# Shaping a helical minibinder against WcaF

The surface this binder covers is a largely hydrophobic patch, built mostly from helices and rich in leucine and phenylalanine, with a serine and a positively charged arginine offering polar partners. It belongs to the colanic acid biosynthesis acetyltransferase WcaF from Cyanophyceae.

Target sequence: MGSSSVQLAKYTPLSSYNAGASFLAQLLWFYIGSPLLMAYWLPFSGLKVRILRLFGAAIGAGVRIKPGVRVKFPWRLSVGDSCWLGENVWIDNLAPVVLDHNVCLSQGVYLCTGNHDWSKPTFDLRTGAIRIEHSAWIGAKAVVGPKVTVGEGAVLSLGSVASASLACWTIYAGNPAQPIKKRHISPAVD

Starting binder, 85 residues: GYHYASPEDEEQAKKILKRLAILYPIRAKLMAKRARAKKAKKENAGDGKKAAKYDAIALFHLFLLVVVEVIIGSNEAELEELRRR

Modelled complex:
């Protein structure tokens, strides 16, 4: 009876996987665009937004981008108006990531669209898009996994892990994240 | 008219504005050249050799735009800071 084993050397990218840009465009992003986006010595959100747009990201008005933000493939990123990308946010978008308007990603948030099939010895890559609907708030150092939709106005609490979609206007906590209560926002004060 | 905290700040702001006056037309020209190359790539999608050529031209101008945007952005940020003081 043979034993099961993990054989990382046999990992091969799927022949059908497409990064969505030419190899040279990917090199320009990896060696030039991404370092400029991450740079703490260039803390200017407007510049970082323009760099992302140059590389194909759809970025709305009034978006704030703190230093240390990483984006794997900017041409697969869509960010609506008035979003906040906190310090050291990592958008690992092997598949599309869409942020609707008024989404807050707090510091150190990790959006992970990729995983590997642990049931296969070849460690095959699987990807799934992430959508974060408007008014959602992803707490500091929280993780959103592949194929997750974070519902309108949902909150993923600090340090939590969403491995499944979150209901609208609901606060989630833990790993895996579970609903803990409904979100209520006080009326605006003039 | 802007109020600056010192004559030195006002003089620095004038230098920045002169730089930006030169850089903005350069950015606009580079954007136009890149857009034309991207259009030509699309129009030649059925000819791999021509599509690759226009893709390279578009990417060359993308590189130049990144450089120009960093210079513009740094100058704009400094100007904003001088005006905030």
């Amino acid at each position: 009876m043979g034993s099961s084993s993990v054989q990382l050397a046999k990992y091969t990218p799927l022949s059908s996987y497409n990064a969505g840009a030419s190899f040279l465009a990917q090199l320009l992003w990896f060696y030039i665009g991404s370092p400029l986006l991450m740079a703490y010595w260039l803390p200017f959100s407007g510049l970082k937004v323009r760099i992302l747009r140059l590389f194909g990201a759809a970025i709305g008005a009034g978006v704030r981008i703190k230093p240390g933000v990483r984006v794997k493939f900017p041409w697969r990123l869509s960010v609506g108006d008035s979003c906040w990308l906190g310090e050291n946010v990592w958008i690992d978008n092997l598949a599309p990531v869409v942020l609707d308007h008024n989404v807050c990603l707090s510091q150190g948030v990790y959006l992970c669209t990729g995983n590997h099939d642990w049931s296969k010895p070849t460690f095959d890559l699987r990807t799934g898009a992430i959508r974060i609907e408007h008014s959602a708030w992803i707490g500091a150092k929280a993780v959103v996994g592949p194929k997750v939709t974070v519902g309108e106005g949902a909150v993923l609490s600090l340090g939590s892990v969403a491995s499944a979609s979150l209901a609208c206007w609901t606060i989630y906590a833990g790993n895996p994240a579970q609903p803990i209560k409904k979100r209520h926002i006080s009326p605006a004060v003039d | 008219g802007y109020h600056y905290a010192s004559p030195e700040d006002e003089e620095q702001a004038k230098k920045i504005l002169k730089r930006l006056a030169i850089l903005y037309p350069i950015r606009a020209k580079l954007m136009a050249k890149r857009a034309r190359a991207k259009k030509a790539k699309k129009e030649n999608a059925g000819d791999g050799k021509k599509a690759a050529k226009y893709d390279a031209i578009a990417l060359f101008h993308l590189f130049l735009l990144v450089v120009v945007e960093v210079i513009i952005g740094s100058n704009e940020a400094e100007l904003e800071e001088l005006r905030r003081r």

The binder's second helix makes most of the contacts, with some help from the first. All structures here are computed, and every effect on binding reflects a prediction model's judgment of the interface rather than a measurement. Each round is compared with the incumbent, the best design so far.

## Round 1: F63D/L65P

What does F63D/L65P do to the starting design? Predicted affinity is far lower. The binder's Phe63 rests against target Ile32 and its Leu65 against Leu54, but the variant has no reliable placement. Aspartate brings charge to an oily surface and proline disrupts helices, so either could be responsible.

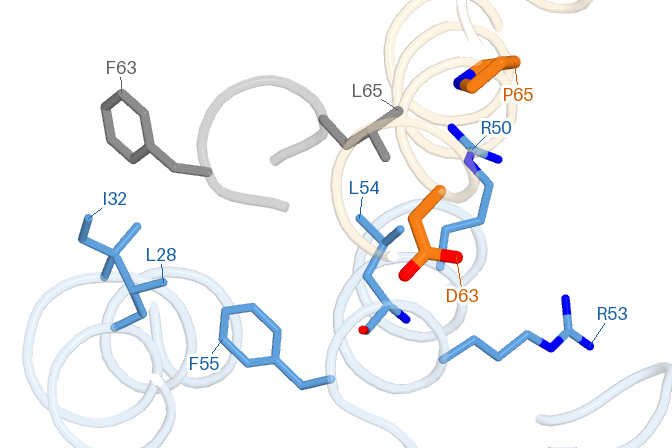
L65P and F63D overlaid on the earlier pose near target Ile32 and Leu54, with old side chains gray, new ones orange and target residues blue. Dashes in these pictures mark polar contacts in a single prediction; only those that persist from model to model count as bonds in the text.

## Round 2: R27M/R34K/L59Q/L65K

How does R27M/R34K/L59Q/L65K fare? It is predicted to diminish binding sharply, and its position becomes uncertain. Removing binder Arg27 should ease repulsion from target Arg50, but Arg34's hydrogen bond to the target's Leu54 backbone is put at risk. Polar side chains also replace Leu65 and Leu59, which covers target Leu24, Ala25 and Leu28, probably at a greater cost.

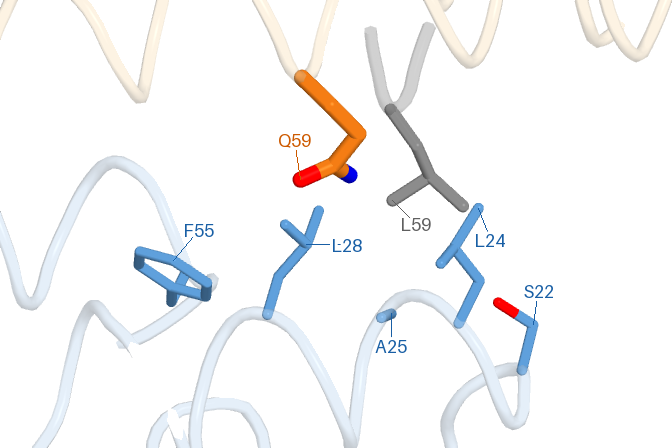
L59Q overlaid on the earlier pose beside target Leu24, Ala25 and Leu28.

## Round 3: L59K/F63M/L65Q/E69I

What follows from L59K/F63M/L65Q/E69I? The predicted effect is strongly negative, with no dependable binding mode. Binder Glu69 lies along target Arg50 and forms a salt bridge that isoleucine cannot make. Two contacting leucines also turn polar, so the blame cannot be assigned.

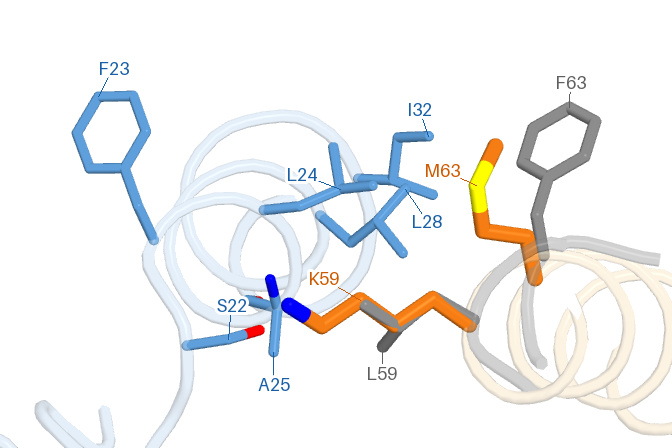
L59K and F63M overlaid on the earlier pose near target Leu24, Leu28 and Ile32.

## Round 4: F63L/S74N

Does F63L/S74N change the picture? Predicted affinity is lower, and the docking is uncertain. Leucine keeps binder position 63 hydrophobic but may not reach target Ile32 as the ring does. Ser74 only grazes target Leu42 and Phe44, though a larger asparagine could also contribute.

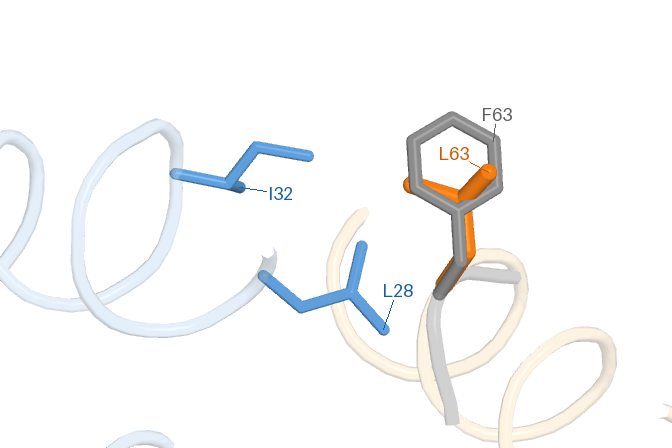
F63L beside target Leu28 and Ile32.

## Round 5: R27Y/L59F/L62F/E69D

Where does R27Y/L59F/L62F/E69D lead? It is predicted to be very harmful, leaving no trustworthy pose. Binder Leu62 sits against target Leu54 and Phe55, and rings here and at 59 may crowd the helix away. Aspartate keeps the charge at 69 but has less reach toward target Arg50.

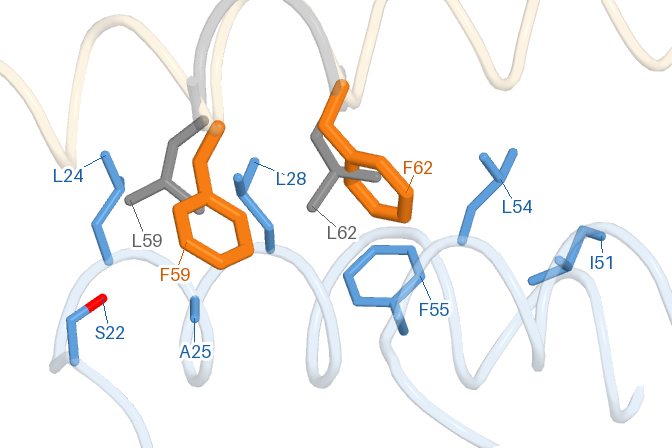
L59F and L62F among target Leu24, Leu28, Leu54 and Phe55.

## Round 6: R34K/L59M/I72Y/E76S

What about R34K/L59M/I72Y/E76S? Predicted affinity falls a long way, and the model cannot settle the binder's position. Serine gives up binder Glu76's salt bridge to target Arg50, while tyrosine adds bulk where Ile72 brushes that arginine. The milder substitutions at 34 and 59 also alter contacting residues, leaving the cause open.

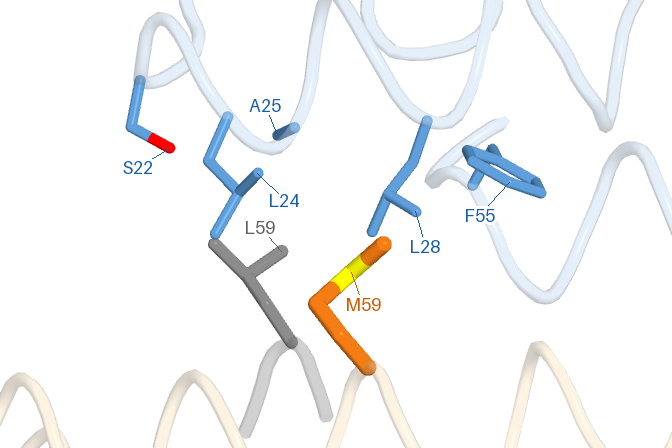
L59M overlaid on the earlier pose near target Leu24, Ala25 and Leu28.

## Round 7: R34N/V66L

How does the interface respond to R34N/V66L? The predicted effect is heavily negative, with no convincing arrangement. Binder Val66 meets target Phe55, where leucine may be too long. Asparagine may also fall short of the target backbone that Arg34 reaches.

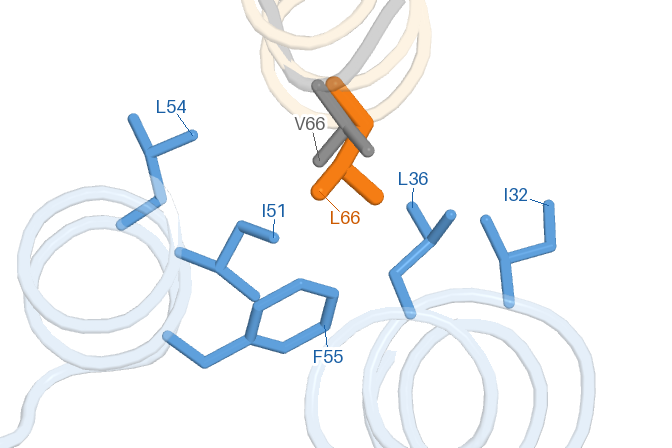
V66L near target Ile32, Leu36 and Phe55.

## Round 8: L59F/L62I/E69R/A77L

What comes of L59F/L62I/E69R/A77L? It is predicted to diminish binding greatly, and no clear pose emerges. Arginine at binder position 69 would repel target Arg50, which glutamate attracts. The other substitutions reshape hydrophobic contacts, including that of the small Ala77 with target Phe44.

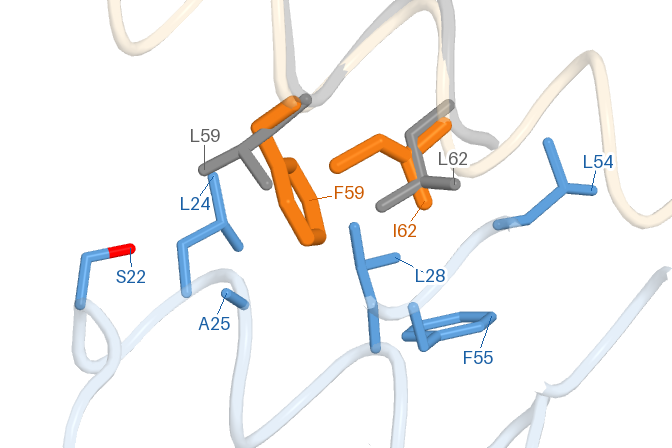
L59F and L62I overlaid on the earlier pose near target Leu28, Leu54 and Phe55.

## Round 9: D55T/L59F/L62E/L65R

How does D55T/L59F/L62E/L65R compare? Predicted affinity is much lower, and the placement is unreliable. Binder Asp55 hydrogen-bonds to target Ser22, a link threonine may not keep. Charges also replace both leucines touching target Leu54, and burying them would probably be costly.

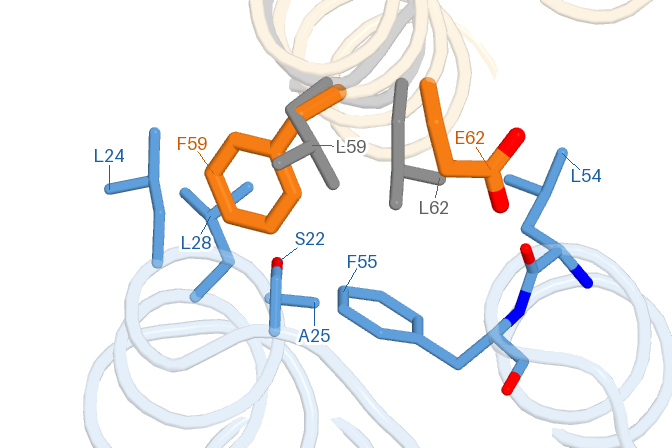
L59F and L62E overlaid on the earlier pose near target Leu24, Leu54 and Phe55.

## Round 10: P25K/K53M/G73A/S74G

What happens with P25K/K53M/G73A/S74G? It is predicted to boost binding, and all four substitutions carry forward in a new incumbent. Binder Gly73 only skims target Phe44 and Arg50, whereas Ala73 nestles against Leu47. Binder Val70 switches from target Leu36 to Leu47, and position 74 loses its faint contacts.

Alanine adds a methyl group and favors helices more than glycine does, making it a plausible contributor. Positions 25 and 53 have no lasting target contact before or after, but could act through the fold, so no substitution earns sole credit.

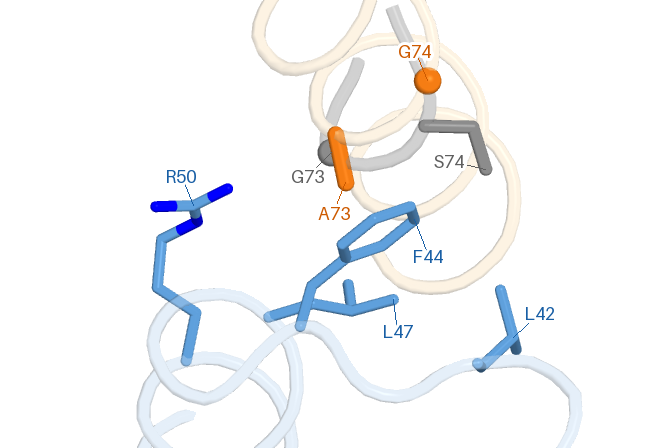
G73A and S74G near target Leu42, Phe44, Leu47 and Arg50.

## Round 11: I16V/M31Y

What does I16V/M31Y do to this incumbent? Predicted affinity is lower. Unlike Met31, the binder's Tyr31 leans on target Leu54, but Arg34's hydrogen bond to that residue's backbone disappears. Position 16 stays off the interface, although valine might loosen the binder's own packing. The contacts alone do not settle the cause.

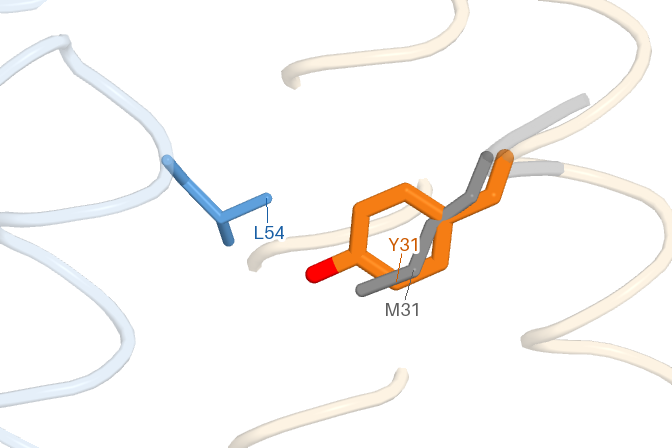
M31Y beside target Leu54.

## Round 12: R27E/R34K/L59D/F63K

How does R27E/R34K/L59D/F63K turn out? It is predicted to be severely harmful, with no credible pose. In the incumbent, binder Leu59 touches target Leu24 and Ala25, while Phe63 now meets Leu28. Charging both positions probably outweighs any attraction between Glu27 and target Arg50.

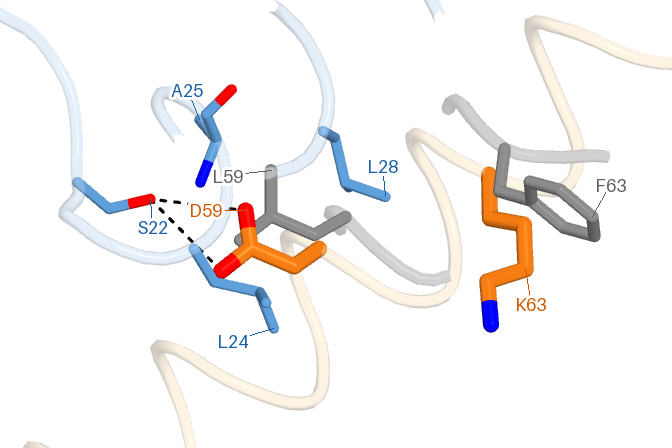
L59D and F63K near target Leu24, Ala25 and Leu28.

## Round 13: R34Q/A73G

What is the effect of R34Q/A73G? Predicted affinity drops steeply, and the pose becomes doubtful. Glycine removes the binder's methyl group from target Leu47, consistent with a useful role for Ala73. Glutamine also replaces the hydrogen-bonding Arg34, however, so that role is not isolated.

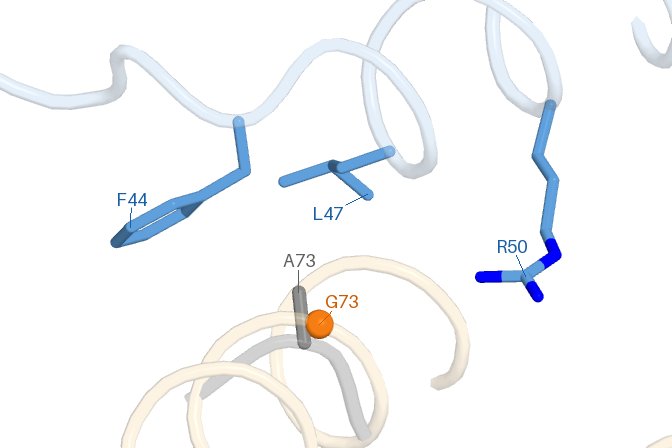
A73G near target Phe44, Leu47 and Arg50.

## Round 14: L59K/F63N/E69Y/E76Y

Where does L59K/F63N/E69Y/E76Y leave the design? The predicted effect is strongly negative, with no secure placement. Binder positions 59 and 63 turn polar opposite target Leu24 and Leu28, and tyrosine cannot reproduce Glu69's salt bridge. Glu76 has no persistent contact in this incumbent, so its part is unclear.

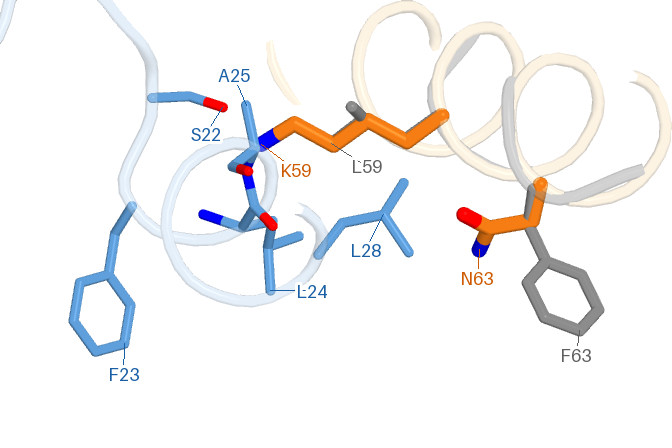
L59K and F63N overlaid on the earlier pose near target Leu24, Ala25 and Leu28.

## Round 15: L62F/E69D

What does L62F/E69D bring? Predicted affinity is far lower, and the binding mode is unresolved. Binder Leu62 now fits among target Leu28, Leu54 and Phe55, where a ring may be too bulky, and Asp69 may not reach Arg50. This pair also appears in round 5, so the two effects remain entangled.

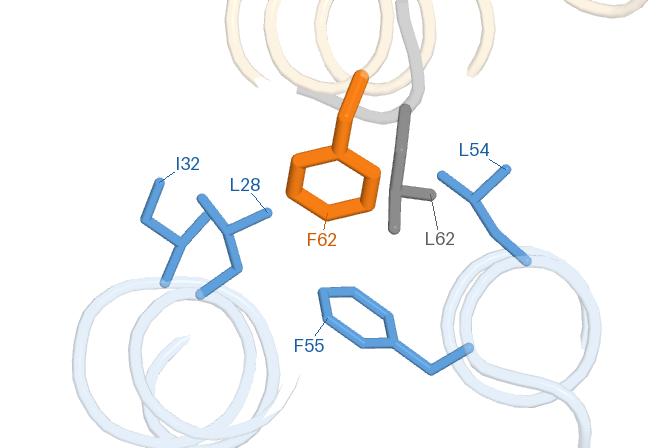
L62F among target Leu28, Ile32, Leu54 and Phe55.

## Round 16: E69W/A73I

How does E69W/A73I perform? It is predicted to diminish binding drastically, and the model finds no firm pose. Tryptophan removes the binder's charge pairing with target Arg50, while isoleucine may overfill the space Ala73 occupies beside Leu47.

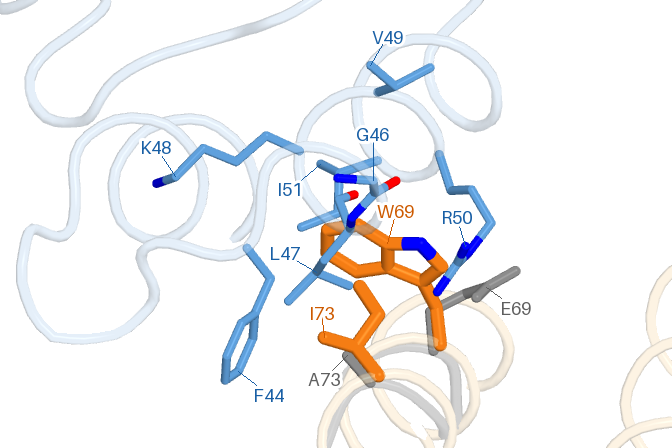
E69W and A73I overlaid on the earlier pose near target Phe44, Leu47 and Arg50.

## Round 17: M31Y/L59V

What results from M31Y/L59V? Predicted affinity is far higher, and both substitutions are kept. Binder Val59 touches target Leu24, Ala25 and Leu28, where the incumbent's leucine meets only the first two. Tyr31 again gains Leu54, and Arg34 again loses its hydrogen bond.

Since M31Y accompanies a predicted loss in round 11, valine is the likelier source of the gain, perhaps because its compact shape lets the helix sit closer. That remains an inference, as round 11 also includes I16V and neither substitution is tested alone.

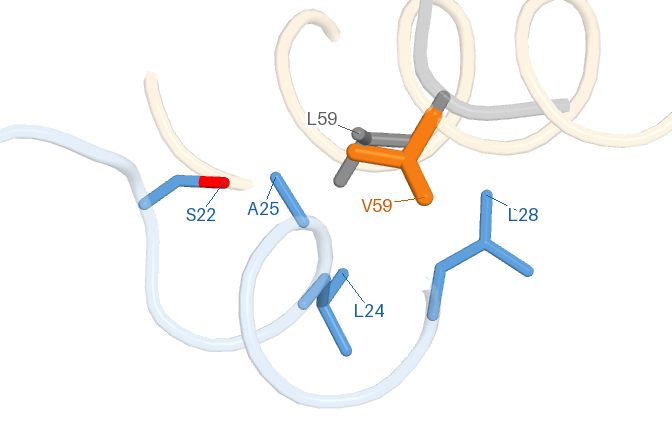
L59V beside target Ser22, Leu24, Ala25 and Leu28.

## The resulting design

The best design overall comes from round 17 and carries P25K/M31Y/K53M/L59V/G73A/S74G. Its interface is modelled with confidence, and its predicted affinity is far higher than that of the starting design.

Final sequence: GYHYASPEDEEQAKKILKRLAILYKIRAKLYAKRARAKKAKKENAGDGKKAAMYDAIAVFHLFLLVVVEVIIAGNEAELEELRRR

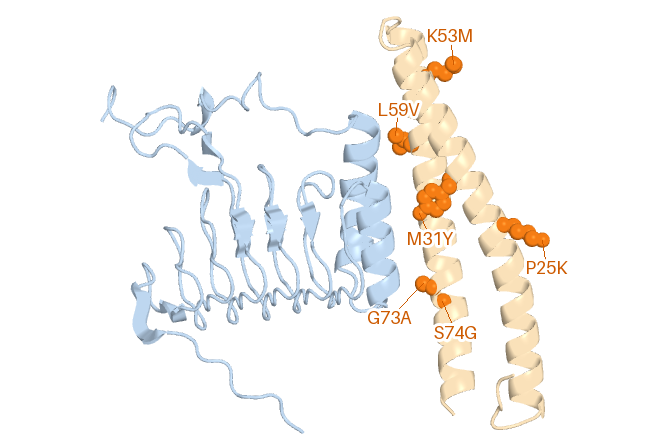
The whole final complex, with the target pale blue, the binder pale orange and side chains that differ from the start as orange spheres.

## What this target wants

The predictions favor a closely fitted hydrophobic stripe along the binder's second helix. Compact Val59 covers target Leu24, Ala25 and Leu28, with aromatic Phe63 also on Leu28. Leu62, Leu65 and Val66 cover target Leu54 and Phe55, joined at Leu54 by Tyr31 from the first helix. Farther along, small side chains suit the surface: Val70 and Ala73 against target Leu47, and Ala77 against Phe44.

The favored polar contacts are binder Asp55 with target Ser22, and Glu69 and Glu76 with Arg50, the Glu76 salt bridge being present again in the final model. The best design does without Arg34's backbone hydrogen bond and tolerates Arg27 near target Arg50.

The predictions argue against polar or charged residues in the stripe, proline in the middle of the contacting helix, extra bulk at 59, 62, 66 or 73, and replacing Glu69. Because every round combines substitutions, these preferences are firmer as a pattern than at any single position.